Client: The target is a 2OG-Fe(II) oxygenase superfamily protein from an unclassified Marinobacterium, and the binder is a 63-residue minibinder.
Target sequence: MSSRINVELIEDFLSSSEADELLMELTNTLEWRQESITLYGKSHPIPRLQCFVASKGVSYRYSNLTMEGSGFPSILESIKDKIESTANHTFNAVLCNLYRDGHDSMGWHSDNEPELGEQPVIASLSLGSSRTFRFRDLKSRKETVDFELSHGSLLIMNAGVQESWEHSVPKRLRVKQPRINLTFRLIDPAR
Starting binder: MKKLSEKDEEAIEDAYQDNIGALQEAILKIAEKNKNPDLVHFAYEFTDSSDKAFYKELSKFVD

The predicted pose of the binder on its target:
Amino acid sequence: MSSRINVELIEDFLSSSEADELLMELTNTLEWRQESITLYGKSHPIPRLQCFVASKGVSYRYSNLTMEGSGFPSILESIKDKIESTANHTFNAVLCNLYRDGHDSMGWHSDNEPELGEQPVIASLSLGSSRTFRFRDLKSRKETVDFELSHGSLLIMNAGVQESWEHSVPKRLRVKQPRINLTFRLIDPAR
Amino acid sequence: MKKLSEKDEEAIEDAYQDNIGALQEAILKIAEKNKNPDLVHFAYEFTDSSDKAFYKELSKFVD
Repeated sequence: MSSRINVELIEDFLSSSEADELLMELTNTLEWRQESITLYGKSHPIPRLQCFVASKGVSYRYSNLTMEGSGFPSILESIKDKIESTANHTFNAVLCNLYRDGHDSMGWHSDNEPELGEQPVIASLSLGSSRTFRFRDLKSRKETVDFELSHGSLLIMNAGVQESWEHSVPKRLRVKQPRINLTFRLIDPAR
Repeated sequence: MKKLSEKDEEAIEDAYQDNIGALQEAILKIAEKNKNPDLVHFAYEFTDSSDKAFYKELSKFVD
């Protein structure tokens, strides 16, 4: 992939059948919730569903919410181990996002919560519909690089990415089928 | 009536995404002149709360 962004995309990380099984299992077993944010007296739904999974004792603040880890179900523990081996990095939490269709999206941001520390490594596994994953240079906001994150692919965002780039998942109105994204991270609550 | 091709649909979607910044800038200019919190609700239709930098900037004007 591009040498401008310290990322590695592995398009065949899972076979189609492995990815199908994982997609079905997670869709049916995770406790998906659509959270809302209140801005100036009005409630706005976040344009996706979320589920936070982490080792017991790990907590995470995200968008004014504190989420608590109660342990990894065995299917997620298994995939976490495979991802750790591939990324050569340890993870203790995963933020799961469900984009129900192409109307669901995620605006420009960096993964920069204090609990992640400096120069975090983030591993993002994609299941279901392919979606565009867009980077832009944090300072200039003019240089953009797109990746198509397909079923069973793993994107590893290495050290430095979150400090130099923002990323987004733009709306794709013709996409009618769901995508699950698993973003693995190492959280240190003492930070 | 013929459905849009995937290529044409992607072109329209790319143009939309390429112009989100222009929409955000227009909202900020209006907010500088007209400090109306309703601009936050309007902006949310195309920029969600993950864009913390945009909403931090907007809040300077609509508080």
Every effect discussed here rests on a structure prediction model's interface score, so structures and outcomes alike are computed, not measured. The first mutant is E9S/E25Q/Y44F. In the template, the binder's E9 (helix 1) lies against the target's R174, E25 (helix 1) has no steady contact, and Y44 (helix 2) covers the target's I37, L39 and H44 and hydrogen-bonds to the backbone of P45. Does E9S/E25Q/Y44F strengthen how the binder holds onto the target?

Consultant: Yes, predicted binding is much stronger, and this mutant becomes the template. The binder shifts in its modelled pose. S9 hydrogen-bonds to R174, F44 keeps L39 and H44, and Q25 still touches nothing. Elsewhere, L4's backbone now bonds to R174 and E10 forms a salt bridge with R172, while H41 loses its contacts with Y40 and H44. The new pairing of acid and arginine probably helps, but the three edits can't be separated.

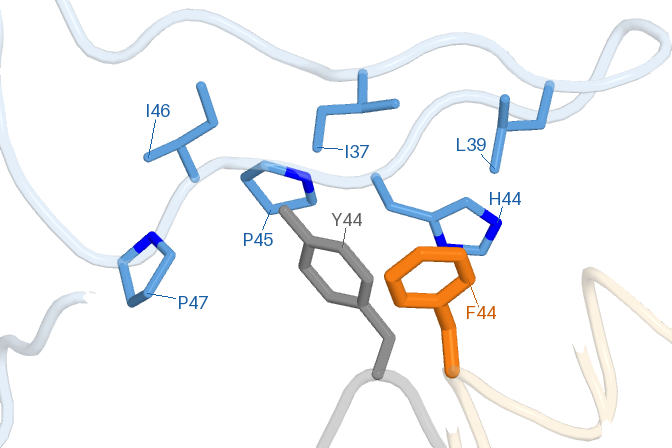
Close-up of Y44F beside the target's L39 and H44, with the old side chain in gray, the new one in orange and the target's residues in blue. These views use one predicted model apiece and draw its polar contacts as dashes; the text counts only contacts that most of the models share.

Client: Next, L4I/E6H/F44H. The binder's L4, in the loop before helix 1, gives R174 that backbone hydrogen bond; E6 (helix 1) also rests on R174; F44 covers the target's L39 and H44. True or false: the L4I/E6H/F44H variant would outperform the template in binding the target?

Consultant: False, it is predicted to underperform, so the template stays. I4 loses the bond to R174, and S9 loses its own. H6 still touches R174, and E10 gains a salt bridge there. The binder's H44 keeps the target's H44 but lets go of L39, perhaps because histidine is more polar than phenylalanine and suits a leucine less.

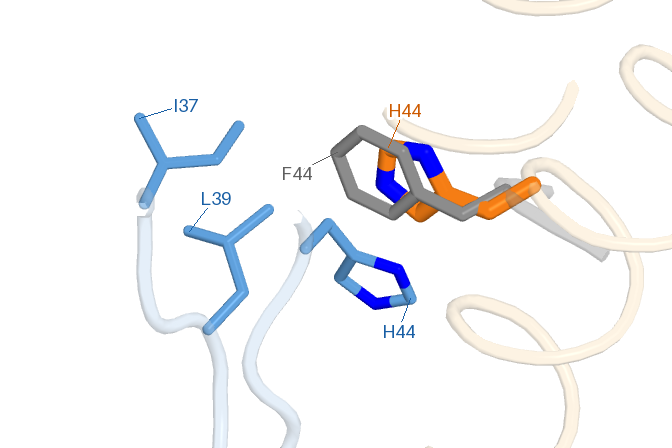
Close-up of F44H on the binder, near the target's I37, L39 and H44.

Client: I'm planning to introduce Y16F/Y55F. Y16 (helix 1) has no steady contact, while Y55 (helix 2) lies on the target's K171 and L173. What happens to binding?

Consultant: Predicted binding increases, and F16 and F55 join the template. F16 still touches nothing, and F55 keeps both K171 and L173. The binder's E13 gains a salt bridge with R172, while V40 loses L39. Losing a polar hydroxyl may suit F55's place against L173, though the pair of edits doesn't show which one matters.

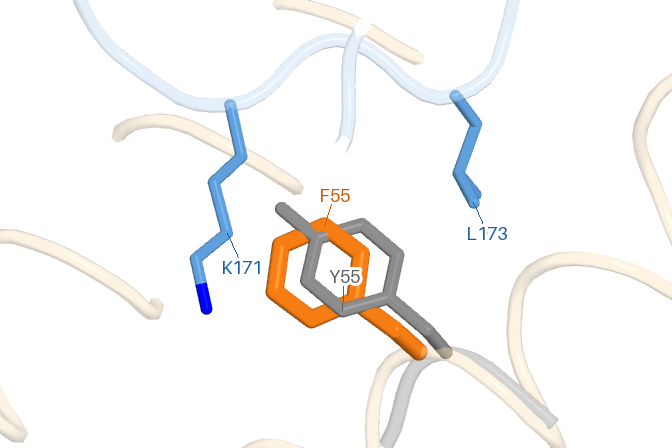
Close-up of Y55F on the binder, near the target's K171 and L173.

Client: Now E10Y/D14W/F55V. On helix 1, E10 forms a salt bridge with R172 but sits near the like-charged E148, and D14 forms salt bridges with R134 and R172 but sits near D146. F55 covers K171 and L173. Would the E10Y/D14W/F55V variant bind the target less well than the template?

Consultant: Yes, far less well by the prediction, and the template is unchanged. The model no longer places the binder with confidence, so there are no new contacts to interpret. A likely factor is that two acids facing arginines give way to uncharged aromatics, but F55V could contribute too.

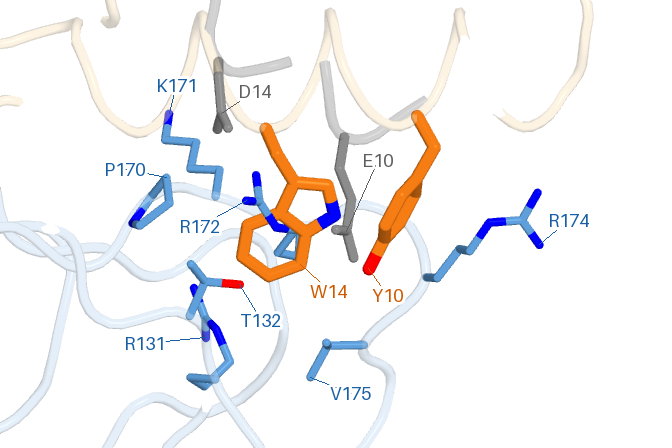
Close-up of D14W and E10Y, laid onto the earlier design's pose, near the target's P170, R172 and R174.

Client: D14 again, in D14M/F55L/S59R. D14 still bridges R134 and R172, F55 still covers K171 and L173, and S59 (helix 2) touches L173. Does this mutant strengthen how the binder holds onto the target?

Consultant: No, predicted binding gets much weaker, and the template stands. Again the binder has no trustworthy placement, so its contacts can't be read. Methionine has no charge to offer R134 and R172, which may be part of the reason; the other two edits can't be ruled out.

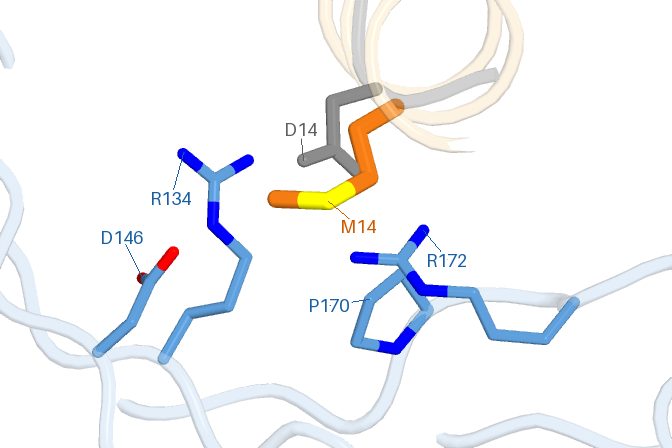
Close-up of D14M, laid onto the earlier design's pose, near the target's R134, D146, P170 and R172.

Client: What about keeping the acid but lengthening it, in E6L/D14E? E6 rests on the target's R174, and D14 has the contacts we've covered. True or false: this mutant would outperform the template in binding the target?

Consultant: False, it is expected to underperform, and the template is kept. The contacts alone don't explain it. E14 keeps both salt bridges and also reaches P170, L6 still rests on R174, and D51 newly touches K171. One possibility is that E6L removes a negative charge beside R174, but D14E may also carry a cost.

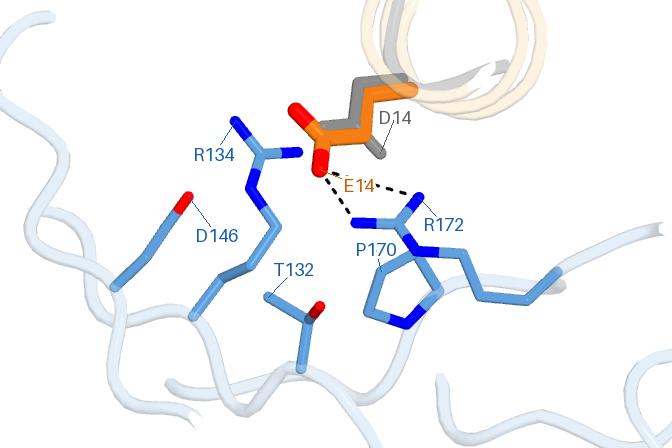
Close-up of D14E on the binder, near the target's R134, D146, P170 and R172.

Client: I'm planning to introduce E32P/P37E. E32, on helix 1, only grazes the target's Y40, while P37, on helix 2, rests against it. What happens to binding?

Consultant: Predicted binding decreases sharply, so neither edit is carried forward. The model gives no reliable pose for this mutant. Proline fits poorly inside a helix, so E32P may disturb helix 1 itself; P37E also puts a charge where a nonpolar residue met Y40. Which matters more is unresolved.

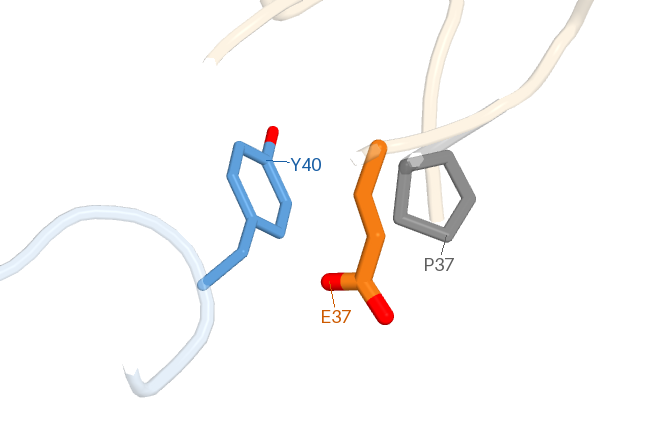
Close-up of P37E on the binder, near the target's Y40.

Client: Then E13K/D18V/S59Y. On helix 1, E13 forms a salt bridge with R172, touches L173 and hydrogen-bonds to its backbone, while D18 forms a salt bridge with R134. S59 touches L173 from helix 2. Would this variant bind the target less well than the template?

Consultant: Yes, the prediction is far less well, and the template holds. No dependable placement remains to show what the new residues touch. Charge offers a plausible reason: K13 would set a positive side chain toward R172, and V18 has nothing to pair with R134. S59Y, a much bulkier side chain, can't be judged separately.

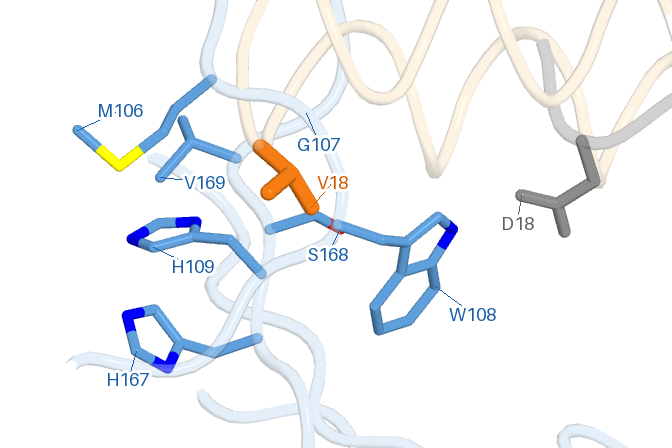
Close-up of D18V, laid onto the earlier design's pose, near the target's G107, W108 and H109.

Client: Take D14Q/Q17E/S59W. D14 bridges R134 and R172. Q17, one turn along helix 1, touches P170 and K171 and hydrogen-bonds to K171's backbone. S59 sits on L173. Does this mutant strengthen how the binder holds onto the target?

Consultant: No, binding is predicted to be much weaker, and the template remains. Here too, the modelled binder has no settled position. Glutamine is polar but uncharged, so it can't replace D14's salt bridges, a likely part of the loss. Q17E and S59W changed alongside it, so their shares are unknown.

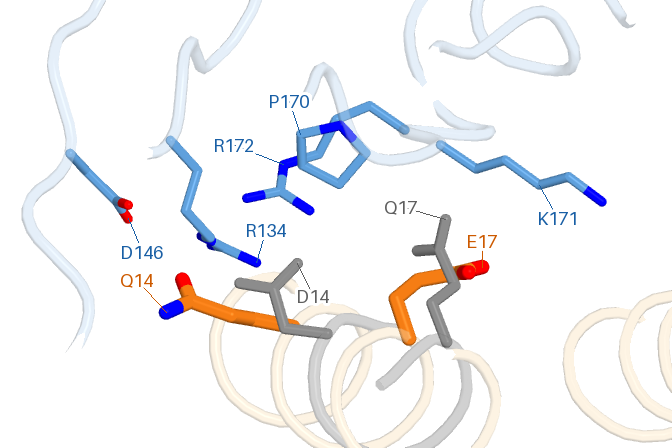
Close-up of D14Q and Q17E on the binder, near the target's R134, P170, K171 and R172.

Client: Now E6R/D51R/D63L. E6 rests on R174, D51 (helix 2) forms a salt bridge with K171, and D63, at the binder's end, just brushes R174. True or false: this mutant would outperform the template in binding the target?

Consultant: False, it is predicted to underperform badly, and the template stays put. R6 gains a salt bridge with the target's E148 and still touches R174, but R51 touches nothing and L63 only skims R174 and K176. L28 and F44 gain Y40, while D14 stops packing on R134 and Q17 leaves P170. Swapping two acids for arginines beside a target surface rich in arginine and lysine probably hurts.

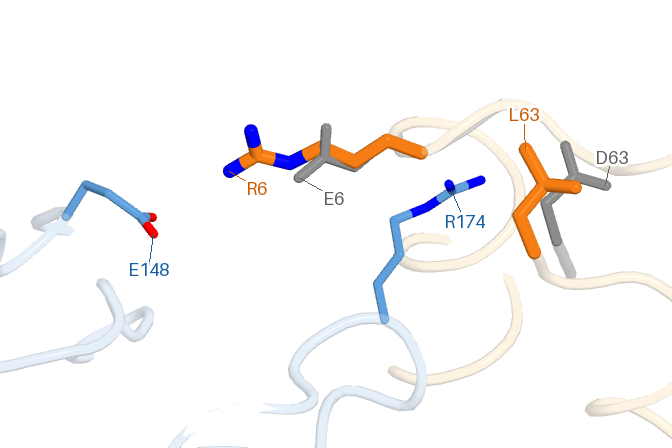
Close-up of E6R and D63L on the binder, near the target's E148 and R174.

Client: I'm planning to introduce N19A/Q25E/S49R. N19 and Q25 on helix 1 and S49 on helix 2 all lack steady contacts. What happens to binding?

Consultant: Binding is predicted to increase, and A19, E25 and R49 enter the template. The only listed contact change is a salt bridge between E25 and the target's R141, a natural match of opposite charges. A19 and R49 still touch nothing, but no mutant isolates their effects.

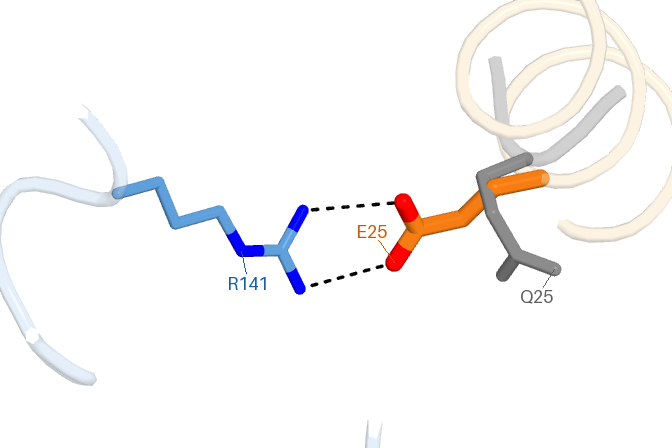
Close-up of Q25E on the binder, near the target's R141.

Client: Consider E10D/E13P/D14E, three neighbors on helix 1. E10 pairs with R172; E13 pairs with R172 and bonds to L173's backbone; D14 pairs with R134 and R172. Would this variant bind the target less well than the template?

Consultant: Yes, it is expected to bind far less well, and the template is untouched. D10 pairs with R172 and R174, and E14 keeps its salt bridges, but P13 touches only L173. L4's bond to R174 disappears, as do Q17's contact with P170 and its bond to K171. S59 gains a hydrogen bond to H103, and D63's backbone one to K176. E13P is a plausible culprit, since proline carries no charge and disrupts helices, but it isn't isolated.

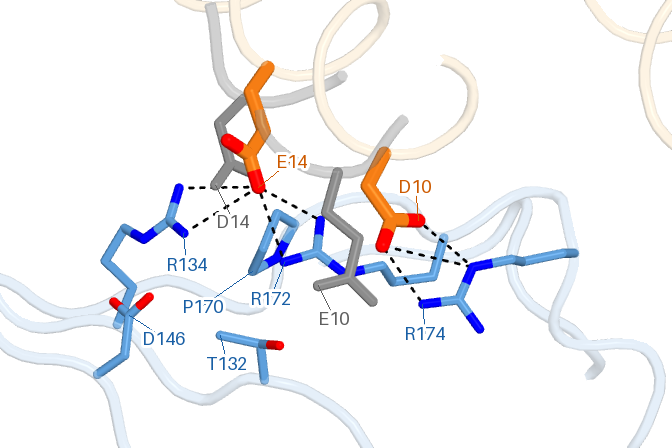
Close-up of D14E and E10D on the binder, near the target's R134, P170, R172 and R174.

Client: Next is Q17F/E25A/K35V. Q17 touches P170 and K171 and bonds to K171's backbone, E25 pairs with R141, and K35, in the loop between the helices, has no steady contact. Does this mutant strengthen how the binder holds onto the target?

Consultant: No, predicted binding stays roughly where it was, so the template is kept. F17 spreads over S105, G107, P170 and K171, A25 loses R141, and V35 barely meets Y40. F17's larger nonpolar surface may offset the lost polar contacts, though the combined result can't confirm that.

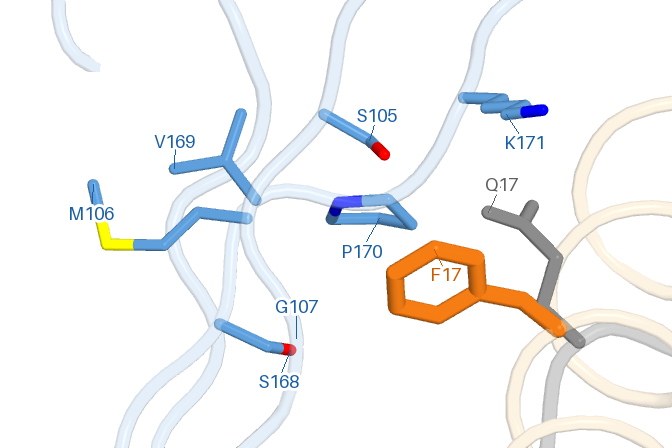
Close-up of Q17F on the binder, near the target's S105, G107, P170 and K171.

Client: What of E13N/D18W? E13 pairs with R172 and bonds to L173's backbone. D18 pairs with R134 and hydrogen-bonds to W108. True or false: this mutant would outperform the template in binding the target?

Consultant: False, the prediction has it far behind, and the template continues. N13 bonds to K171's backbone instead, and W18 lies on W108 and R136. F44 gains I37 and F55 gains H103, but S9 loses its bond to R174 and D14 its packing on R134. Both edits remove a negative charge that faced an arginine, which probably outweighs the new contacts.

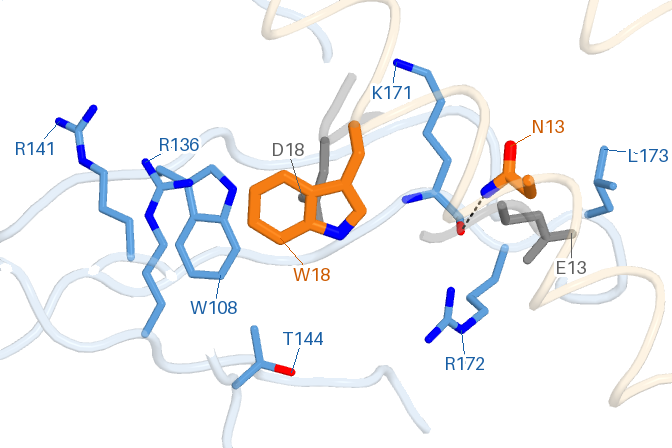
Close-up of E13N and D18W on the binder, near the target's W108, R136, K171 and R172.

Client: I'm planning to introduce E10L/P37K/E45K. E10 pairs with R172, P37 rests on Y40, and E45, on helix 2, pairs with the target's K42. What happens to binding?

Consultant: Predicted binding decreases, and the template is retained. L10 still touches R172 but can't form a salt bridge, K37 stays on Y40, and K45 loses K42, as expected when two positive charges face each other. E13's packing moves from R172 to L173, and D14 no longer packs on R134. Lost charge pairing is the likely theme, with no single edit to blame.

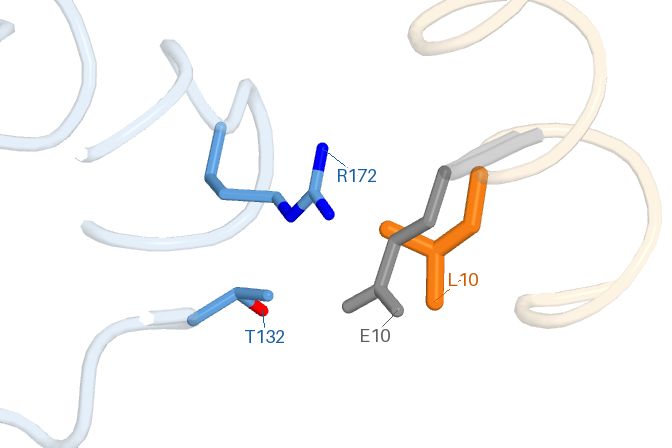
Close-up of E10L on the binder, near the target's T132 and R172.

Client: And E6L/E45I/V62N? E6 rests on R174, E45 pairs with K42, and V62, in the loop after helix 2, covers L173 and R174. Would this variant bind the target less well than the template?

Consultant: Yes, less well by the prediction, and the template stands. L6 stays on R174, and I45 touches nothing. N62 hydrogen-bonds to R174 but leaves L173, perhaps because it is more polar than valine. S9's bond to R174 and D18's to W108 also vanish, as does E13's packing on R172. The shares of the three edits remain unknown.

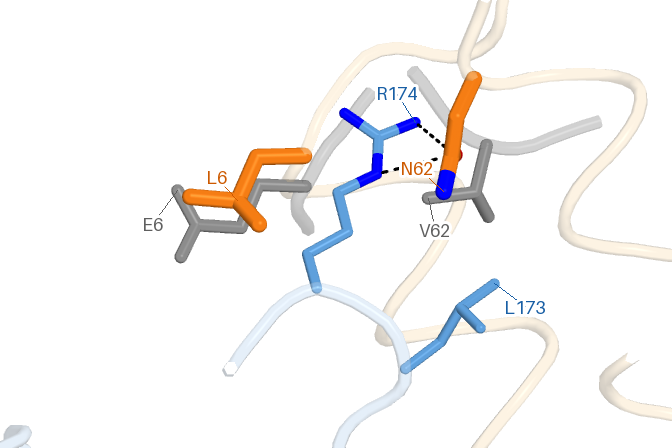
Close-up of V62N and E6L on the binder, near the target's L173 and R174.

Client: Which design is best overall?

Consultant: The N19A/Q25E/S49R mutant, still the template. Against the starting design it carries E9S, Y16F, N19A, Y44F, S49R and Y55F, with E25 back to its original identity, and its predicted binding is far better.
Best design: MKKLSEKDSEAIEDAFQDAIGALQEAILKIAEKNKNPDLVHFAFEFTDRSDKAFFKELSKFVD

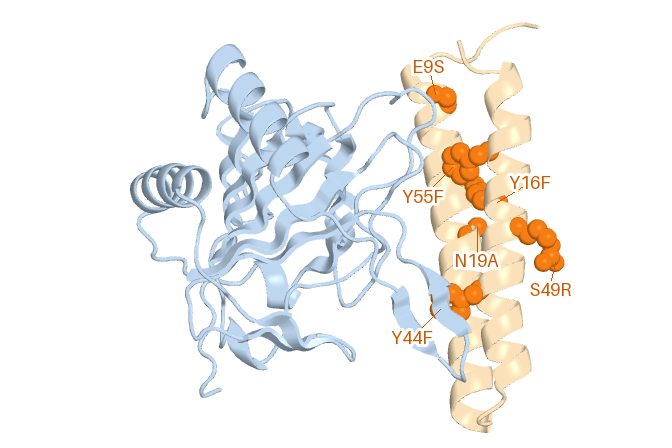
The whole final complex, with the target in pale blue, the binder in pale orange and the side chains that differ from the start as orange spheres.

Client: So what does this target want from a binder?

Consultant: The predictions favor an acidic helix 1 facing the target's arginines. E10, E13, D14 and D18 pair with R172 and R134, and every mutant that changed any of them scored worse. Charge isn't the whole story, since both mutants with D14E also lost ground despite keeping its salt bridges. E6, beside R174, follows the same pattern: histidine, leucine and arginine all appeared in weaker mutants. Position 17 looks more flexible, as phenylalanine came through in a mutant that held level.

On helix 2, the predictions favor phenylalanine at 44, against L39 and H44, and at 55, against K171 and L173. Acids at 45 and 51 suit K42 and K171. Keeping S59 small and V62 nonpolar near L173 looks sensible, though neither was tested alone. E25 pairs well with R141, but losing it in the mutant with Q17F brought no net cost.

What to avoid, on these predictions, is positive or uncharged residues in place of the acids facing arginine or lysine, and proline within helix 1. Most edits came in groups, so these are leanings rather than proven rules, and whether any of these designs really binds is unknown.